# Side-chain swaps in a nanobody against a phenol hydroxylase subunit

The target is a phenol hydroxylase subunit from Emcibacteraceae.

Target sequence: MMGDLPLDERDRLIGFEKTATIIGIRRNRFIEFEFTVGAPELTVELVMPLAAFREFCELNHVRTVTTKADVKKDYEQLIWREGRGRDTLLSR

Starting nanobody, numbered sequentially rather than by an antibody scheme: EVQLAESGGGLVEPGGSLRLSCAASGRTVSDLATGWGRQAPGKQRELVATIKADGTTKYVDSVKGRFTISRDNAKNTVYLQMNSLKPEDTAVYYCNALPFSPSGRAYLSWGQGTQVTVSS

Folding the sequences together gives this model.
Amino acid sequence: MMGDLPLDERDRLIGFEKTATIIGIRRNRFIEFEFTVGAPELTVELVMPLAAFREFCELNHVRTVTTKADVKKDYEQLIWREGRGRDTLLSR
Amino acid sequence: EVQLAESGGGLVEPGGSLRLSCAASGRTVSDLATGWGRQAPGKQRELVATIKADGTTKYVDSVKGRFTISRDNAKNTVYLQMNSLKPEDTAVYYCNALPFSPSGRAYLSWGQGTQVTVSS
């Protein structure tokens, strides 16, 4: 459904910004994050692979992505691993 | 698609209580982030209380300890128990939900609202 409130109209309403906070990396593959709208935030917890997460953020115009401090190392490792894995598949 | 219908608003004296109800249809509320917002005359609509699918709740500071959001999954209904009401709580209260389209795009759905007036 595309018609209730246009996305650009919601973005114009201060306090309804969309953010994602990475709260975990599951099974070394899945990004667990909180997707939030507004303040105090309406919050949905979601889990998806890195590629899907990037698509989700683009589709939903996520303005800010943050990573909880205790997850930052695991997230950076996942980013590095995905870059190496992708390069390896393309070489073959 | 989710439809939301609020009820339970009214006129109440300061210190009084009201319970707002939000009947949902088209979607199961236990699968959604849902909540309540309010809009006072001349002000922007603000989120007041939210409940996650897993039942975790959050509140704006001005209502903490006075308002309680809850959910009855059997009735597909979300509630806002409002205690110790103050004149500054006067507003139209709207139920909301954050569903996703089939393409994965999030959108914020609101009901039509119910008036709460706190006055002597």

All structures and effects on binding come from a computer model, not from measurement.

## CDR3 and the target's hydrophobic surface

Candidate 1 makes the CDR3 swaps Asn96Phe/Leu98Met/Leu108Gly, and computed binding falls far below that of the starting design. Originally, Leu98 and Leu108 both lie against target Val37 and Leu42, Leu108 also reaches target Phe16, and Asn96 has no stable partner. The variant cannot be placed reliably on the target. Losing the Leu108 side chain plausibly costs hydrophobic contact, but the three effects are not separated.

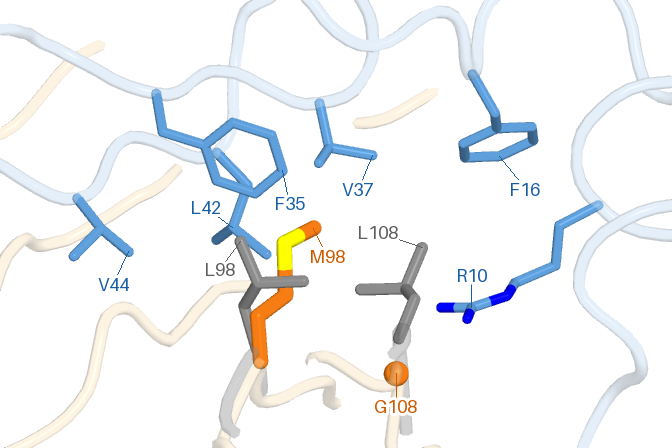
Leu98Met/Leu108Gly overlaid on the earlier pose near target Phe16, Val37 and Leu42, with old side chains gray, new ones orange and target residues blue. Dashes in these pictures mark polar contacts in a single prediction; some don't hold up in repeat predictions, and the text doesn't count them.

Candidate 2 carries Leu98Val alone, and computed binding again drops sharply. No dependable pose emerges. Valine is hydrophobic but shorter and branched closer to the backbone, so it may not fit against target Val37 and Leu42 as leucine does.

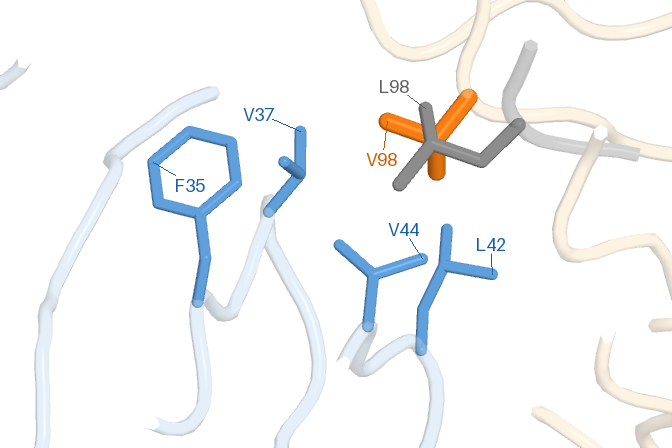
Leu98Val beside target Phe35, Val37, Leu42 and Val44.

With Phe100Trp in CDR3, candidate 3 suffers a large loss of computed binding. Phe100 sits among target Phe35, Val44, Leu46 and Phe56, whereas the tryptophan variant has no well-defined placement. This nonpolar pocket seems to suit a phenyl ring better than the larger indole.

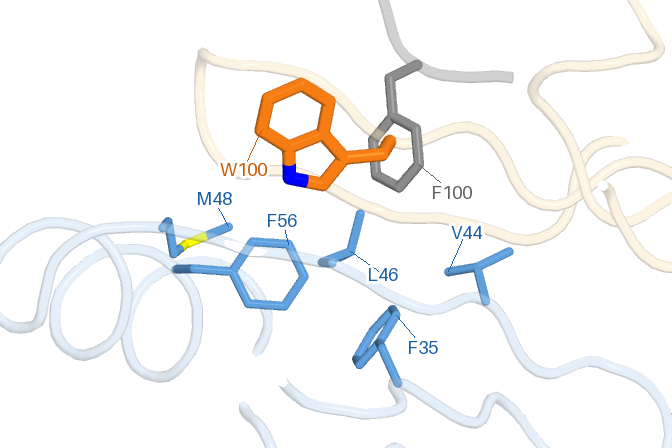
Phe100Trp among target Phe35, Val44, Leu46, Met48 and Phe56.

Candidate 4 combines Lys52Leu/Leu98Val/Gly104Arg, and computed binding goes down steeply. Before the swaps, Lys52 in CDR2 grazes target Thr43, and the backbone of Gly104 in CDR3 hydrogen-bonds to target Asn60. The new contacts are uncertain. Since Leu98Val is damaging alone, the result says little about its companions.

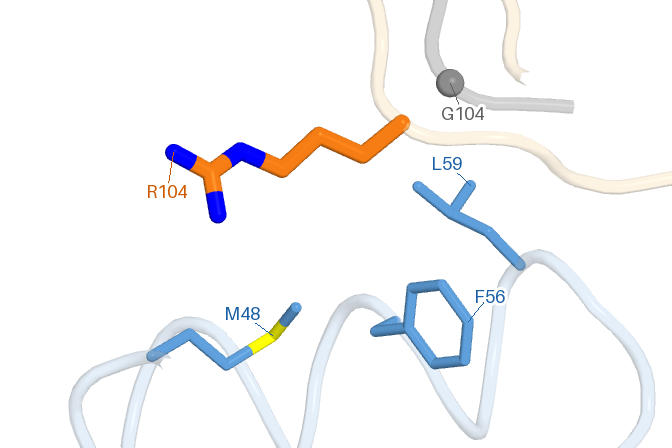
Gly104Arg near target Met48, Phe56 and Leu59.

The CDR3 pair Ala106His/Leu108Trp, candidate 5, also lowers computed binding greatly. Ala106 rests against target Phe35 while its backbone bonds to target Asn60, and Leu108 covers the patch around target Phe16. Bulky rings may crowd these sites, although there is no trustworthy pose to confirm this.

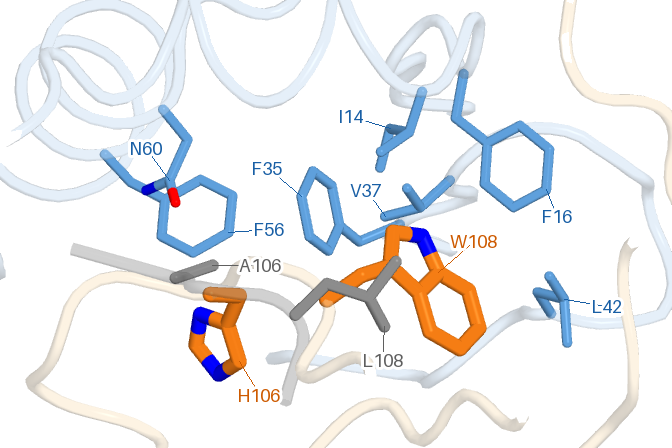
Ala106His/Leu108Trp with target Phe16, Phe35, Val37, Leu42 and Asn60.

## CDR2 and the contacts around the hydrophobic core

Candidate 6 introduces Lys52Arg/Arg105Ile into the starting design, and computed binding goes up. Where lysine only skimmed target Thr43, Arg52 lies against it and forms salt bridges with target Glu34 and Glu45. In CDR3, Arg105 leaned on target Leu59, while Ile105 just brushes that residue and target Asn60. Binder Ala33 and Thr50 gain contacts, and Leu98 loses its contact with target Leu42.

Arginine's broad, positively charged guanidinium group suits the paired carboxylates and is a likely source of the gain, though neither swap is tested alone. Both are carried forward in the running best.

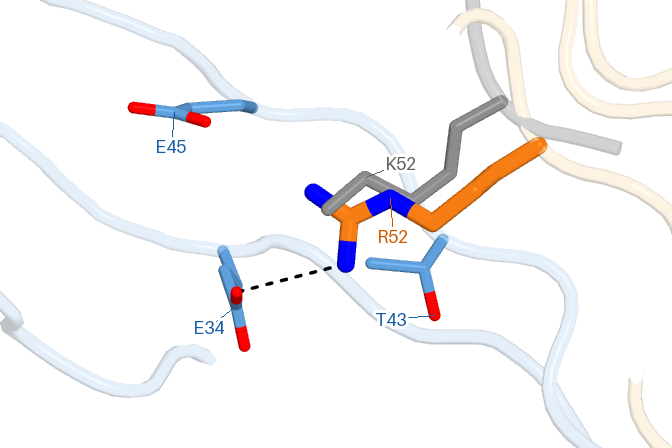
Lys52Arg with target Glu34, Thr43 and Glu45.

Candidate 7 adds Gly35Tyr/Phe100Tyr/Ala106Tyr, and computed binding falls far below the running best. Gly35 in CDR1 lightly touches target Leu42, while Phe100 and Ala106 share target Phe35. The variant has no reliable pose. Added bulk at the two small residues, or a hydroxyl in the nonpolar pocket, could be responsible.

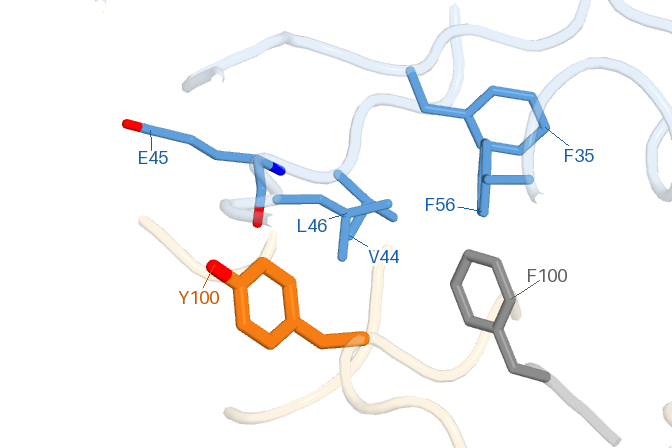
Phe100Tyr overlaid on the earlier pose, with target Phe35, Val44, Leu46 and Phe56.

Gly35Ile/Gly104Leu, candidate 8, brings a steep decline in computed binding. The glycines provided a glancing contact with target Leu42 and a backbone bond to target Asn60, respectively, and their replacements cannot be located with confidence. Replacing glycine adds volume and restricts the backbone, but this result alone does not show which site is sensitive.

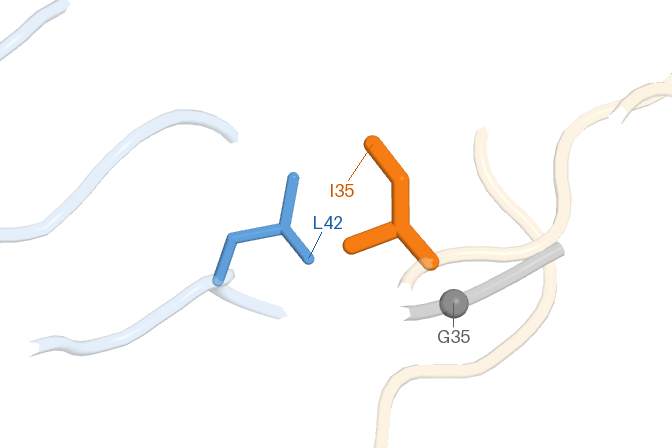
Gly35Ile superimposed on the earlier pose beside target Leu42.

Candidate 9 makes the CDR2 swap Tyr59Ile, and computed binding goes down by a wide margin. Tyr59 has only marginal contact with target Pro40, and the variant's placement is unresolved. So faint a contact does not explain the loss.

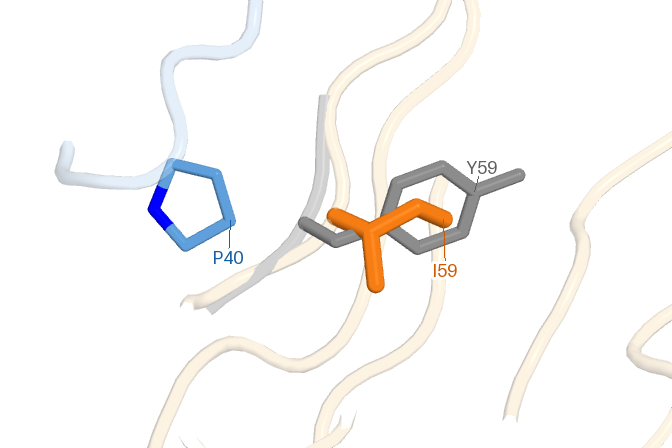
Tyr59Ile superimposed on the earlier pose beside target Pro40.

## CDR3 and the neighboring CDR1 edge

Candidate 10 takes Gly104Leu by itself, and computed binding rises. Leu104 keeps the backbone hydrogen bond to target Asn60, while binder Thr50 and Leu108 lose contact with target Pro40 and Leu42, respectively. These changes do not account for the gain, though leucine may suit the nonpolar surroundings of target Met48 and Phe56. The swap joins the running best. Because candidate 8 differs only by Gly35Ile, that swap now appears responsible for the earlier drop.

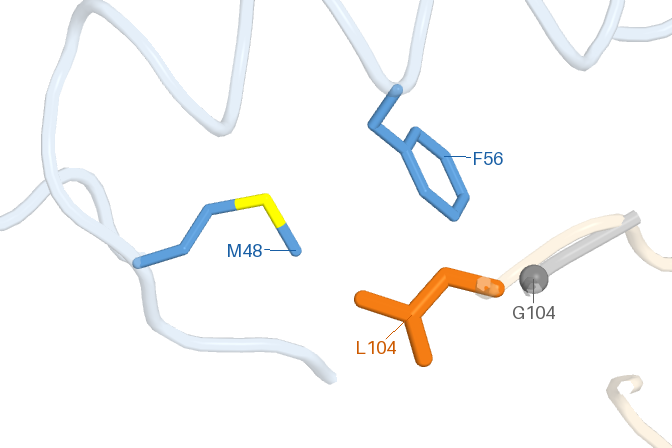
Gly104Leu near target Met48 and Phe56.

In candidate 11, Thr34Val/Phe100Trp sends computed binding sharply down. Binder residue 34, in CDR1, grazes target Leu42 before and after. Trp100 retains target Val44 and Leu46 but loses the aromatic partners, target Phe35 and Phe56. New contacts from binder Leu98 and Ala106 evidently do not compensate. Together with candidate 3, this suggests that tryptophan fits the pocket poorly.

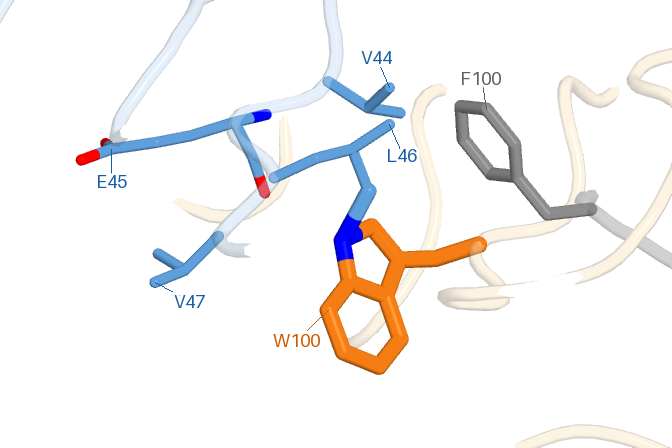
Phe100Trp with the earlier binder overlaid on the new pose, near target Val44, Glu45, Leu46 and Val47.

Candidate 12, Thr34Met, leaves computed binding about level. Methionine, like threonine, hardly meets target Leu42, so its length appears to add little. Binder Thr50 regains target Pro40, while Arg52 loses its salt bridge to target Glu45. The swap is not kept.

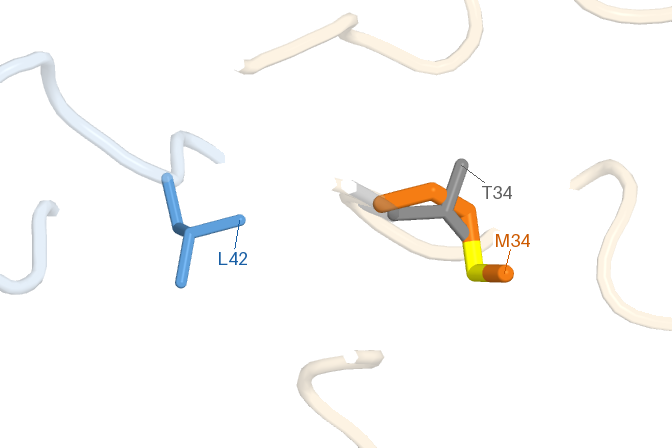
Thr34Met beside target Leu42.

With Tyr107Asn in CDR3, candidate 13 shows a large fall in computed binding. A faint contact with target Leu5 gives way to a faint one with target Lys18, and binder Leu98, Ala106 and Leu108 actually gain contacts. The contacts leave the result unexplained; the tyrosine may help support the loop's shape.

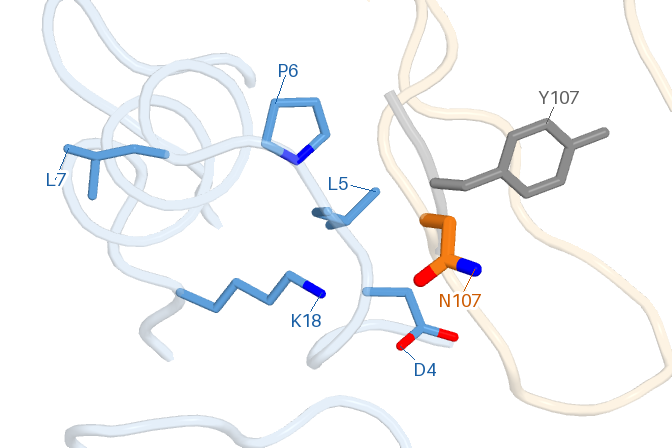
Tyr107Asn with target Asp4, Leu5, Pro6, Leu7 and Lys18.

## The target strands and the surrounding loops

Candidate 14 carries Thr56Ile/Asn96Ile/Pro99Val, and computed binding goes up. Binder positions 56 in CDR2 and 99 in CDR3 have no persistent target contact in either form, and Ile96 only skims target Leu42, as asparagine did. The differences appear nearby: Leu98 now lies against target Leu42 and Val44, and Leu108 recovers target Leu42. The swaps may help indirectly by settling CDR3 onto this hydrophobic strand. None can be credited individually, and all three enter the running best.

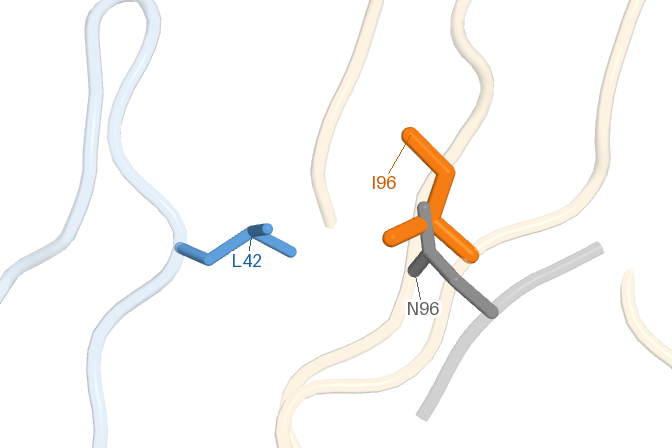
Asn96Ile beside target Leu42.

Arg52His/Leu98Ile/Ala106Tyr, candidate 15, reduces computed binding drastically. In the running best, Arg52 bridges target Glu34 and Glu45, Leu98 meets target Phe35, Val37, Leu42 and Val44, and Ala106 abuts target Phe35. No credible pose remains after the swaps. Histidine is shorter than arginine and mostly neutral, isoleucine branches differently from leucine, and tyrosine is much larger than alanine, so any of them could contribute.

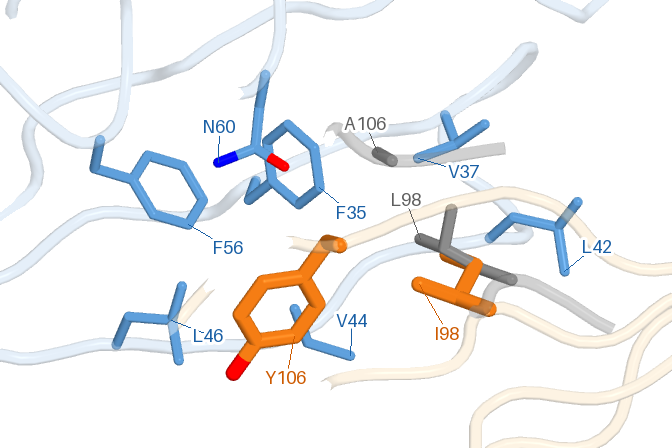
Leu98Ile/Ala106Tyr among target Phe35, Val37, Leu42, Val44, Phe56 and Asn60.

Candidate 16 pairs Thr34Met/Ser101Thr, and computed binding is essentially unchanged. Met34 again only brushes target Leu42, and CDR3 position 101 has no lasting partner as serine or threonine. Neither swap is retained.

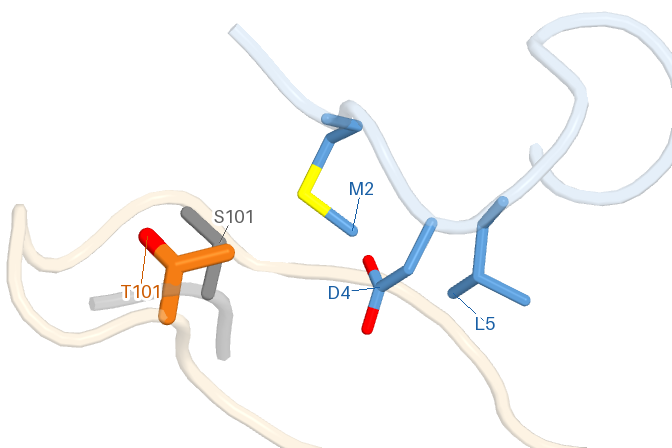
Ser101Thr near target Met2, Asp4 and Leu5.

Candidate 17 makes the CDR3 swap Pro102Ser, and computed binding holds roughly steady. Neither residue engages the target consistently, and the loss of contact between binder Leu98 and target Val44 has little apparent cost. The running best keeps its proline.

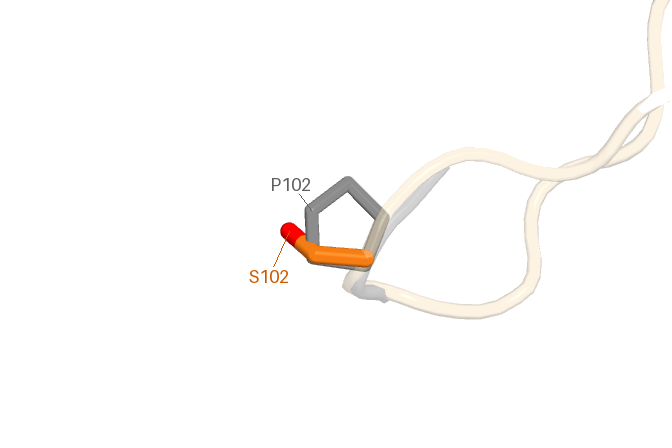
Pro102Ser, with no target residue close enough to be drawn.

## The interface as a whole

The best design overall is candidate 14, which carries Lys52Arg/Thr56Ile/Asn96Ile/Pro99Val/Gly104Leu/Arg105Ile. Its computed binding is far above that of the starting nanobody, and its interface is predicted with confidence.

Final sequence: EVQLAESGGGLVEPGGSLRLSCAASGRTVSDLATGWGRQAPGKQRELVATIRADGITKYVDSVKGRFTISRDNAKNTVYLQMNSLKPEDTAVYYCIALVFSPSLIAYLSWGQGTQVTVSS

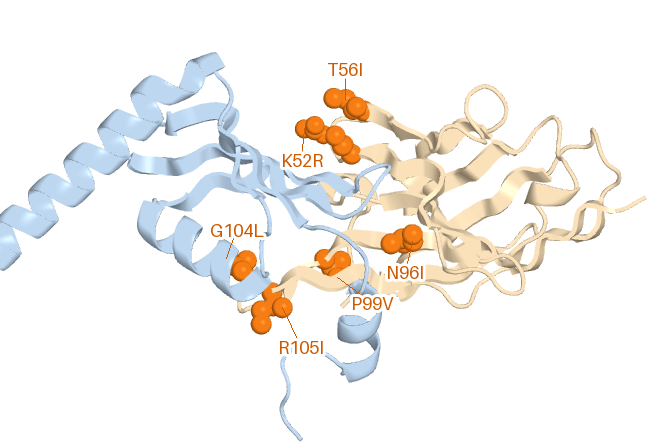
The final complex, with the target pale blue, the binder pale orange and side chains that differ from the start as orange spheres.

The predictions favor a closely fitted hydrophobic center. Binder position 100 prefers phenylalanine for the pocket of target Phe35, Val44, Leu46 and Phe56, and position 98 prefers leucine for the adjacent strands. Leu108 and the framework residues Leu47 and Trp110 extend this nonpolar surface around target Phe16. Leucine at binder position 104 reaches target Phe56 in the final model, and its backbone and that of the small Ala106 both hydrogen-bond to target Asn60.

At the acidic edge, the favored design offers positive and polar groups. Arg52 pairs with target Glu34 and Glu45, Lys58 pairs with target Glu41, and Thr50 bonds to the backbone of that same glutamate.

The predictions argue most clearly against valine at binder position 98, tryptophan at 100 and isoleucine at 35. They also favor keeping Tyr59 and Tyr107 despite their faint contacts. Large rings at position 106 and replacements of Leu108 look risky, although that evidence comes only from combined swaps.